Fitting a nanobody to an EthD family reductase

The site on this EthD family reductase poses a mixed chemical problem. Aliphatic and aromatic side chains from its strands and helices form a hydrophobic pocket, while charged residues and exposed backbone line the rim. A binder has to cover the greasy surface and still offer partners to the polar groups it takes out of water. All structures and binding changes here come from computation, and none from experiment.

Target sequence: MAEQAQPADDAEAVVYVIYQGTPADRFDRGYYLERHLPLVMHAWGRHGLERLTAFFPALEAPGTVAVCECRFRDEASIERSFNSPECEAVMADITRYTDLRSIQLRARPLR

Starting nanobody: EVQLVESGGGLVQPGGSLRLSCAASGGTISSYTMGWFRQAPGKEREFVAAIRPSSGRTAYADSVKGRFTISADNSKNTAYLQMNSLKPEDTAVYYCAKLMLIGVDDWGQGTLVTVSS

Here is the predicted structure of the unmutated complex.
């Protein structure tokens, strides 16, 4: 199960992974929360990924289908995760829950 | 935005070979992971192979290990999938993908591979 709480650390590097589409597009929320996000934590926890938090729209409408907030210890942790041997297993699992494209945005927590 | 154009699909007999190409424009493939996925009629799109061109590191789905080889030519900004010992169950539309962190940023349009006698 994906972790719920966010750390209160202002040194973090944050990535938002945003899936856009419609309610008719496939996004298997159960698989995402119960299988994919735990896989990602297992793969990248050792490389500095600290927390994953998933958000789904409160209302069904075209637009945002899902958002994942990915909190890393620091910017170097993002690079270690992307360049790790575990990365391919994470990427291989994506189509188990969606065929949607994602947009990935870097963010800095507000203090 | 990266544009991905697949080519090389077609009809081939069981046991045959095909080589797929994925030419990328609008970005340099050494900056991300290139992947191949496939989708048979009525099935979910599934992972086939991936390469990180900067390091040459590769990964394969169990169903294709030993038969398929992914490679990249950074000078041509192109990824390749060499498919040997093809089986009827390899019949699918093959999609090239640009992969970042947790998601697919861009999909190609797909190229059909049909393995039939």
């Amino acid at each position: 199960m994906a972790e719920q709480a966010q750390p209160a650390d202002d040194a973090e590097a944050v990535v938002y992974v945003i899936y856009q589409g419609t309610p008719a597009d496939r996004f298997d929320r159960g698989y995402y929360l119960e299988r994919h996000l735990p896989l990602v934590m297992h793969a990248w926890g050792r490389h500095g990924l600290e927390r994953l938090t998933a958000f789904f729209p409160a209302l069904e409408a075209p637009g945002t289908v899902a958002v994942c907030e990915c909190r890393f210890r620091d910017e170097a942790s993002i690079e270690r995760s992307f360049n790790s041997p575990e990365c391919e297993a994470v990427m291989a699992d994506i189509t188990r829950y969606t065929d949607l494209r994602s947009i990935q945005l870097r963010a800095r927590p507000l203090r | 935005e990266v544009q991905l154009v697949e080519s090389g699909g077609g009809l081939v007999q069981p046991g045959g070979s095909l080589r797929l190409s994925c030419a990328a424009s609008g970005g340099t493939i050494s900056s991300y992971t290139m992947g191949w996925f496939r989708q048979a009629p009525g099935k979910e799109r599934e992972f086939v192979a991936a390469i990180r061109p900067s390091s040459g590191r590769t990964a394969y789905a169990d169903s294709v290990k030993g038969r398929f080889t992914i490679s990249a030519d950074n000078s041509k900004n192109t990824a390749y999938l060499q498919m040997n010992s093809l089986k009827p169950e390899d019949t699918a539309v093959y999609y090239c993908a640009k992969l970042m962190l947790i998601g697919v940023d861009d999909w190609g349009q797909g190229t059909l591979v049909t393995v039939s006698s």

Numbering is sequential along each chain, and residues belong to the binder unless marked as the target's. At the start, CDR3 reaches into the pocket with Leu101 and Ile102. In CDR2, Arg52 and Arg57 meet the rim between target Phe82 and Glu88. Thr33 of CDR1 rests on target Met91, and framework residues Phe37, Arg45 and Trp107 gather around target Thr95. Each candidate is made from the running best and compared with it, and its mutations are kept only if it improves on that design.

The first candidate, Arg52Leu/Gly103Arg, gives a large predicted loss. Arg52 had leaned on target Phe82 and hydrogen-bonded to its backbone, while Gly103 had only grazed the target. The variant cannot be placed reliably, so neither mutation can be singled out.

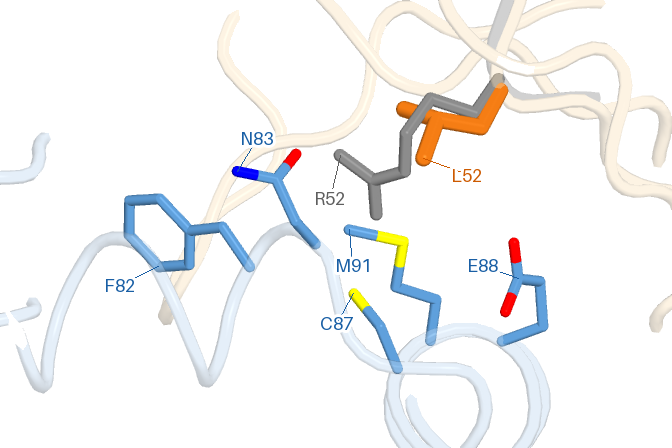
Arg52Leu overlaid on the earlier pose near target Phe82 and Asn83, with the old side chain gray, the new one orange and target residues blue. These views use one predicted model apiece and draw its polar contacts as dashes; the discussion ignores those that don't recur across predictions.

With Leu101Ser/Gly103Asn/Val104Ile, computed binding goes down sharply. Leu101 had touched target Val15, Trp44, Phe72 and Phe82, and Val104 had paired its backbone with that of target Ser102. Polar side chains may suit these surroundings poorly, but there is no dependable pose to confirm it.

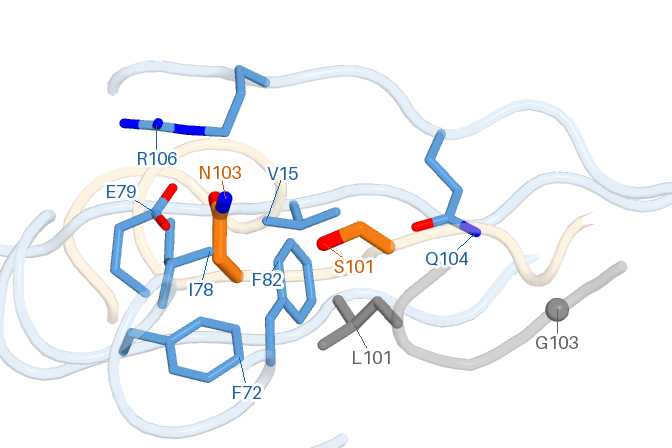
Leu101Ser and Gly103Asn overlaid on the earlier pose, with target Val15, Phe72 and Phe82.

Arg52Leu/Leu99Val/Asp106Asn is predicted to be harmful. Leu52 finds no lasting partner, and neutral Asn106 gives up the salt bridge to target Arg101, though Glu1 picks one up. Val99 still sits on target Met91. Arg57 also loses its salt bridge to target Glu88, so weaker polar pairing on the rim is a plausible cause.

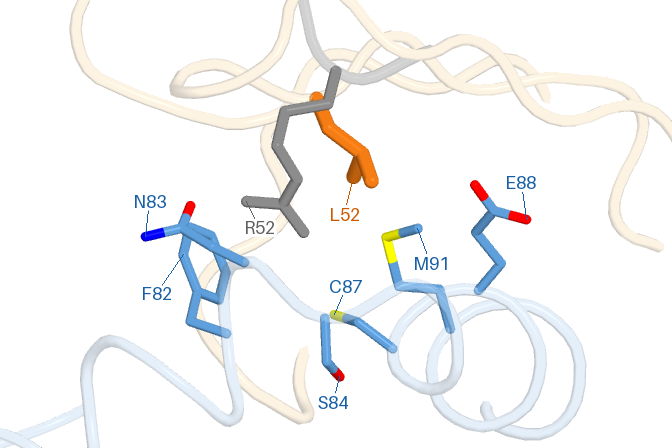
Arg52Leu beside target Phe82, Asn83 and Glu88.

Ile102His brings a predicted gain and becomes the running best. Isoleucine had contacted target Val17 and Trp44. Histidine lies against target Val17, Val40, Cys68 and Cys70, and its backbone keeps the hydrogen bonds to target Tyr19 and Tyr97. The flat ring appears to fit this part of the pocket better than the branched chain.

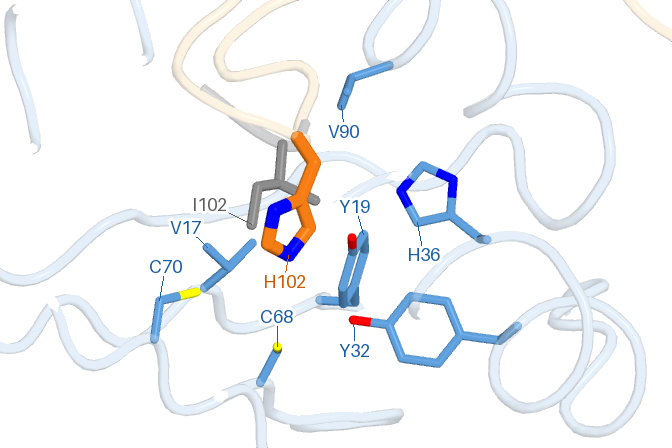
Ile102His among target Val17, Tyr19, Cys68 and Cys70.

Arg52Leu/Leu101Lys/His102Met produces a large predicted loss. It removes the histidine ring and the hydrogen bond from Arg52 to target Asn83, and it puts a charge where leucine had met target Val15 and Trp44. Burying lysine is usually costly, although without a trustworthy pose that explanation remains a guess.

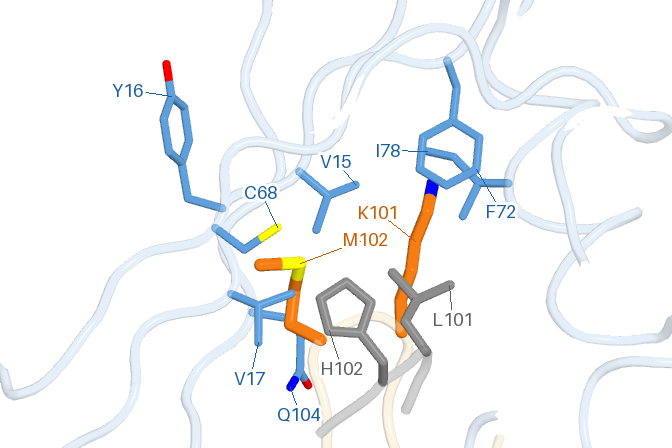
His102Met and Leu101Lys overlaid on the earlier pose, with target Val15, Val17 and Phe72.

For Leu99Met/Asp105Gln, computed binding goes up, and both mutations join His102 in the running best. Met99 covers target Met91 as leucine did. Where Asp105 had only brushed the surface, Gln105 lies against target Gln104, hydrogen-bonds to it, and bonds through its backbone to target Arg101. Met100 also regains a backbone hydrogen bond to target Gln104. The share of each mutation is unknown.

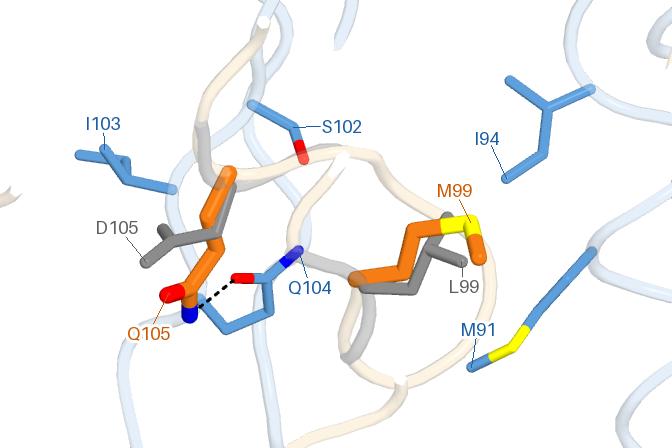
Asp105Gln and Leu99Met with target Met91, Ser102 and Gln104.

Arg57Asn/Asp106Thr leads to a predicted loss. Arg57 had reached the backbone of target Asn83 and Ser84 and paired with target Glu88, whereas the shorter asparagine hardly makes contact. Thr106 drops the salt bridge to target Arg101. Arg52 takes over the pairing with target Glu88, apparently without making up the difference.

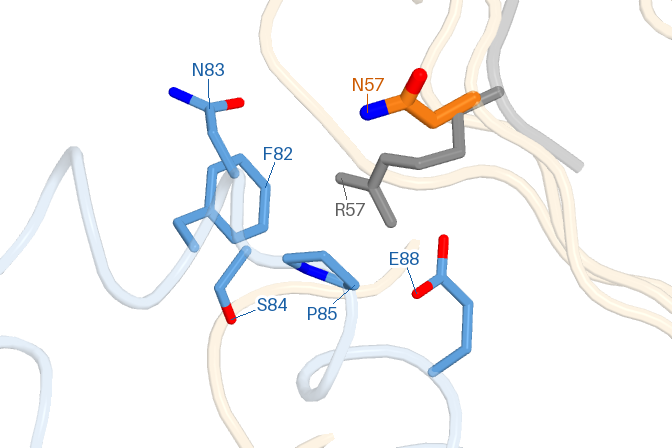
Arg57Asn near target Asn83, Ser84, Pro85 and Glu88.

Met100Arg is predicted to be harmless, with essentially no change, and is not kept. Arginine retains methionine's contacts with target Phe82 and Gln104 and adds a salt bridge to target Glu79. Meanwhile Gln105 lets go of target Gln104, which may cancel the benefit.

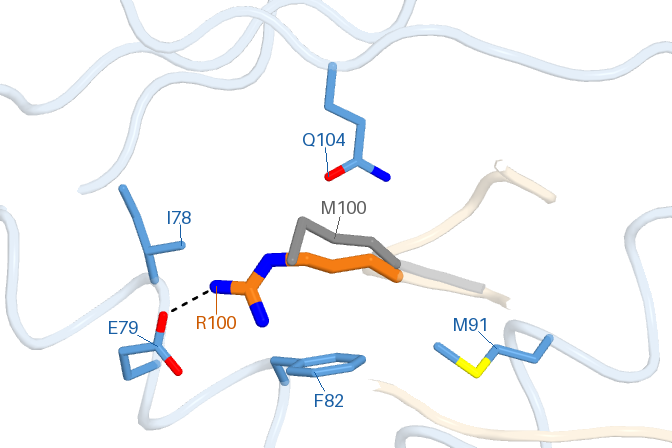
Met100Arg beside target Glu79, Phe82 and Gln104.

His102Phe lowers computed binding. The phenyl ring reaches target Trp44, Cys70 and Phe72, but the backbone hydrogen bonds to target Tyr19 and Tyr97 disappear, as does a bond from Val104 to target Ser102. In this loop, with Leu101 next door, the larger ring seems to be accommodated at the expense of polar contacts.

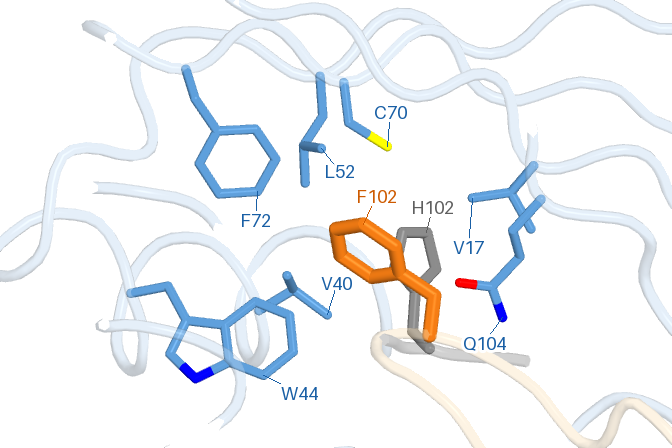
His102Phe among target Val17, Val40, Trp44 and Phe72.

Leu101Ala/Gly103Tyr is predicted to be very harmful. Ala101 touches target Phe82 and Gln104 in place of target Val15 and Trp44. Tyr103 gains contacts with target Val17, Val90 and Ile94 and a hydrogen bond to target His36. Yet Thr33 leaves target Met91 and Arg57 loses its salt bridge, suggesting that making room for tyrosine disturbs the wider interface.

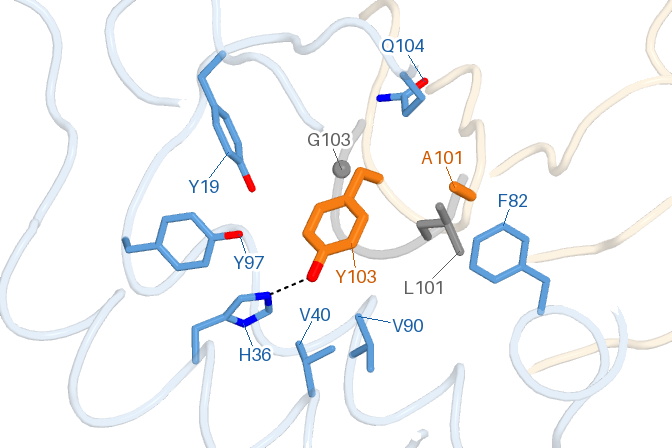
Gly103Tyr and Leu101Ala with target His36, Phe82 and Val90.

Arg52Leu alone gives a predicted loss. Leucine touches target Asn83, but its side chain cannot hydrogen-bond there as arginine did, and the contact with target Phe82 is gone. A new bond from Ser54 to target Asn83 seems insufficient to compensate. This position appears to suit a long hydrogen-bond donor.

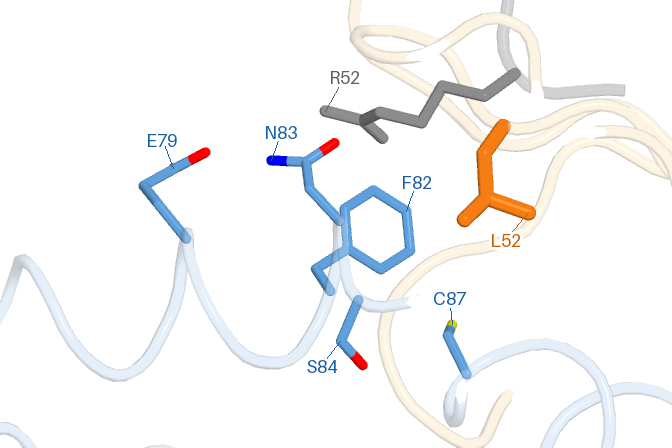
Arg52Leu next to target Phe82, Asn83 and Ser84.

Computed binding falls steeply with Leu101Ile/Val104Pro/Asp106Gln. Val104 had hydrogen-bonded through its backbone to target Ser102, and proline has no backbone NH to donate. Glutamine lacks the charge that paired with target Arg101, and isoleucine changes the shape offered to the pocket. Any of these could matter, since the variant's placement is uncertain.

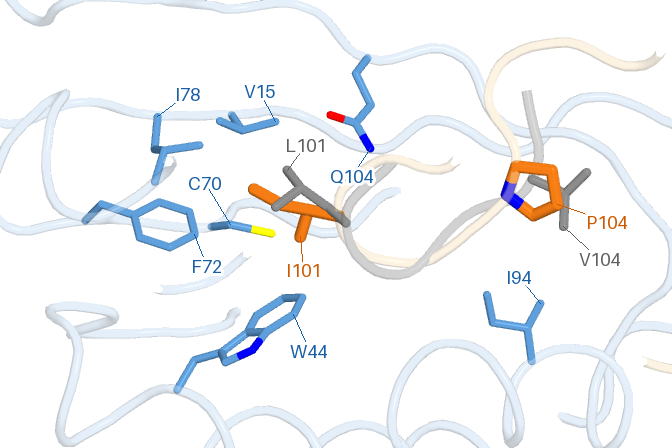
Leu101Ile and Val104Pro with target Val15, Trp44 and Ile94.

Arg57Leu/Gly103Ser is predicted to be harmful. Ser103 adds hydrogen bonds to target Ser102 and Gln104, but His102 slips away from target Val17 and His36. Leu57 can replace neither the hydrogen bonds nor the salt bridge of arginine. Serine's new bonds apparently do not cover these costs.

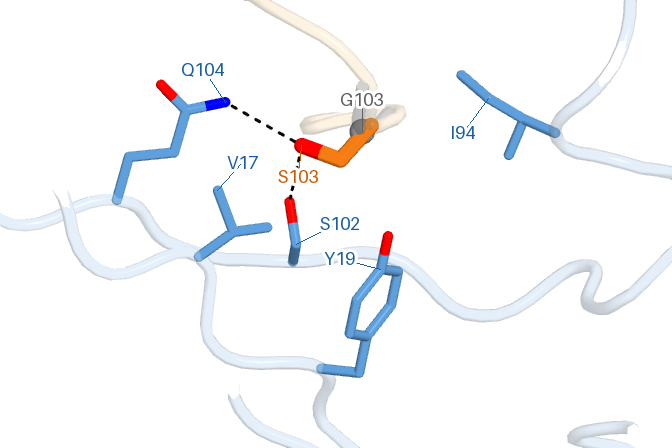
Gly103Ser near target Tyr19, Ser102 and Gln104.

With Arg52Tyr/Leu101Tyr, computed binding goes down. Tyr52 moves from target Phe82 and Asn83 toward target Cys87, Glu88 and Met91. Tyr101 leaves target Trp44 and hydrogen-bonds to target Arg106. Both rings find partners, but the Arg57 salt bridge and the Met100 backbone bond are lost, perhaps because the added bulk shifts the loops.

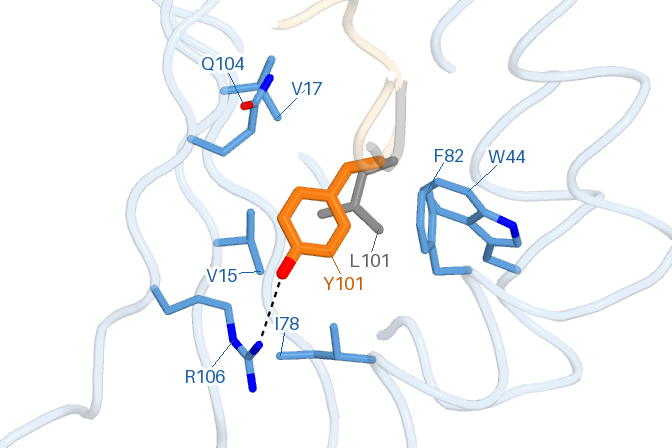
Leu101Tyr among target Val15, Trp44, Phe82 and Arg106.

Ser31Thr/Met99Leu/His102Ile causes a large predicted loss. Position 31 stays at the fringe, and position 99 stays on target Met91. Ile102 loses histidine's contacts with target His36 and Cys68 and the backbone bond to target Tyr97, while Arg57 loses its salt bridge. This agrees with the earlier advantage of histidine over isoleucine, though the other mutations may contribute.

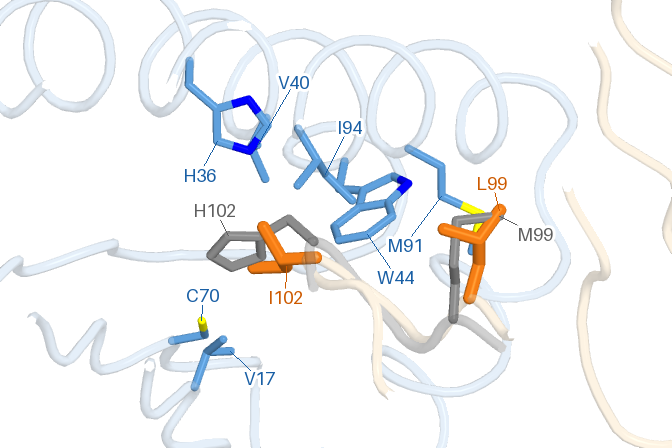
His102Ile and Met99Leu with target Val17, His36, Trp44 and Met91.

Arg57Gly reduces computed binding. Removing the side chain removes the hydrogen bonds to the backbone of target Asn83 and Ser84, the contact with target Pro85 and the salt bridge to target Glu88. As a lone mutation, it gives the clearest evidence that this arginine contributes.

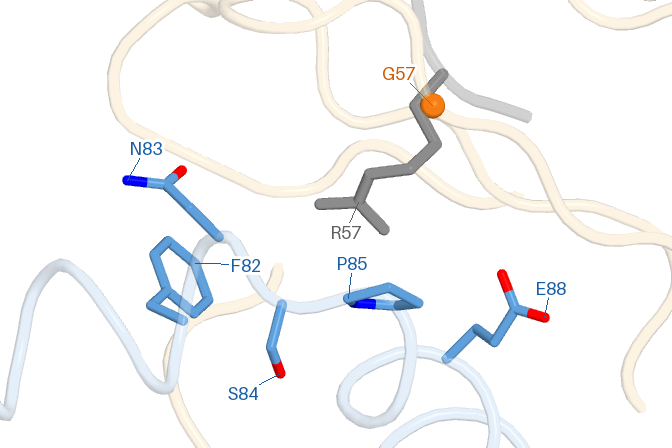
Arg57Gly beside target Asn83, Ser84, Pro85 and Glu88.

Arg52Lys/Gly103Val is predicted to be strongly harmful. Lysine keeps the charge but loses the hydrogen bond to target Asn83. Val103 presses against target Val17 and Gln104, while Thr33 loses target Met91 and Arg57 its salt bridge. The same losses accompanied Tyr103, hinting that bulk here unseats the binder.

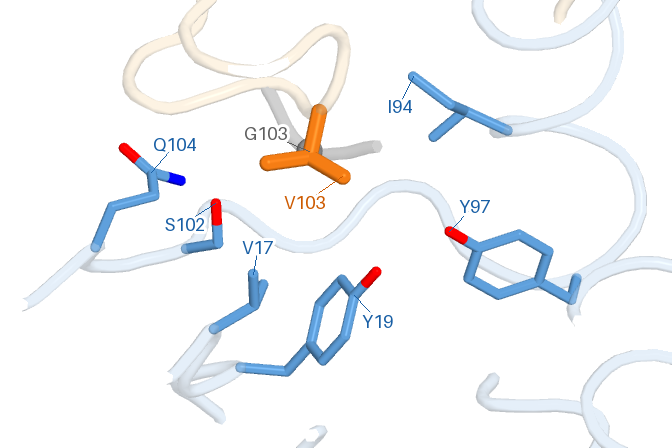
Gly103Val near target Val17, Tyr19 and Gln104.

For Met99Leu/Met100Tyr/Leu101Arg, the predicted loss is large. The original residues had covered target Met91, Phe82, Val15 and Trp44, a mostly nonpolar set. Arginine at 101 may be hard to bury there, but the variant has no reliable pose to explain the result.

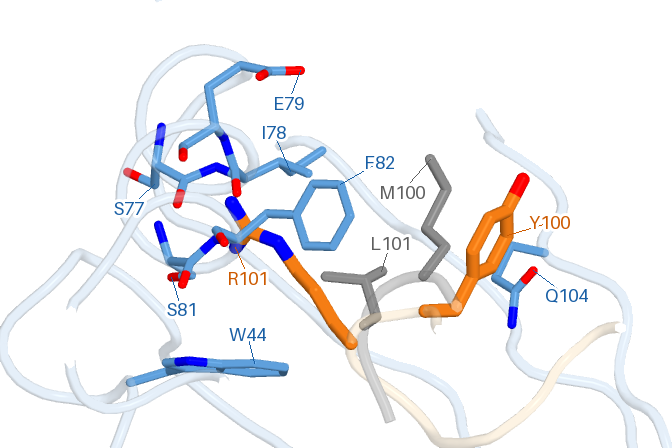
Leu101Arg and Met100Tyr overlaid on the earlier pose, with target Trp44, Glu79 and Phe82.

Met100Arg/Leu101Gly/His102Phe is predicted to be helpful and becomes the running best. Arg100 pairs with target Glu79, despite lying near the like charge of target Arg106. Gly101 makes only glancing contact. Phe102 takes over target Val15 and Trp44 from leucine, also touches target Val17, Val40, Cys70, Phe72 and Phe82, and bonds through its backbone to target Gln104. Alone, Met100Arg was neutral and His102Phe a predicted loss, so the effects depend on context. Probably glycine frees the space or backbone flexibility that the ring needs.

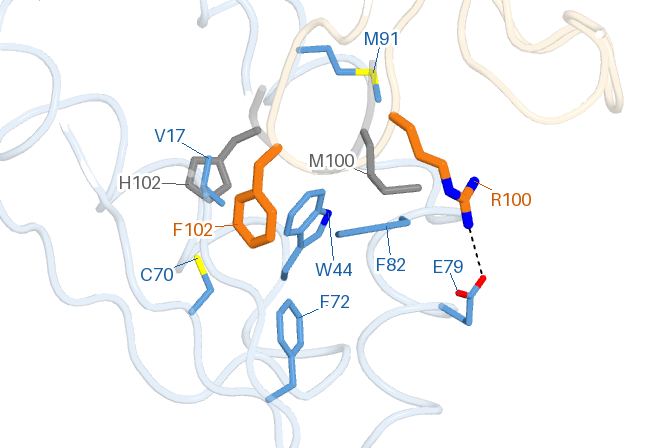
His102Phe and Met100Arg with target Trp44, Phe72, Glu79 and Phe82.

This candidate is the overall best. It carries Leu99Met/Met100Arg/Leu101Gly/Ile102Phe/Asp105Gln relative to the start, with a large predicted gain and a confidently modelled interface.

Final nanobody: EVQLVESGGGLVQPGGSLRLSCAASGGTISSYTMGWFRQAPGKEREFVAAIRPSSGRTAYADSVKGRFTISADNSKNTAYLQMNSLKPEDTAVYYCAKMRGFGVQDWGQGTLVTVSS

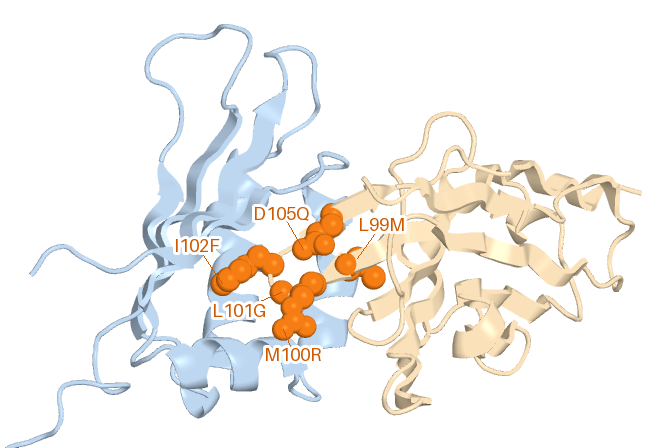
The whole final complex, with the target pale blue, the binder pale orange and side chains that differ from the start as orange spheres.

In the pocket, the predictions favor a ring at binder position 102, chosen together with its neighbors: histidine beside Leu101 or, better, phenylalanine with Gly101 and Arg100. They favor the pair Met99 and Gln105, the first covering target Met91 and the second joining Arg100, Phe102 and Val104 in backbone hydrogen bonds along target residues 101 to 104. On the rim they favor arginine at both 52 and 57, long donors that reach target Phe82 through Glu88. Thr33 and the framework contacts around target Thr95 remain in the final interface, but no mutation tests them.

The predictions argue against shortening either CDR2 arginine. They also disfavor every candidate with a side chain at 103, a charged or polar residue at 101, proline at 104 or a replacement for Asp106, although each of these occurs only alongside other mutations. Above all, they favor filling the hydrophobic pocket in a way that leaves the polar contacts of CDR2 in place.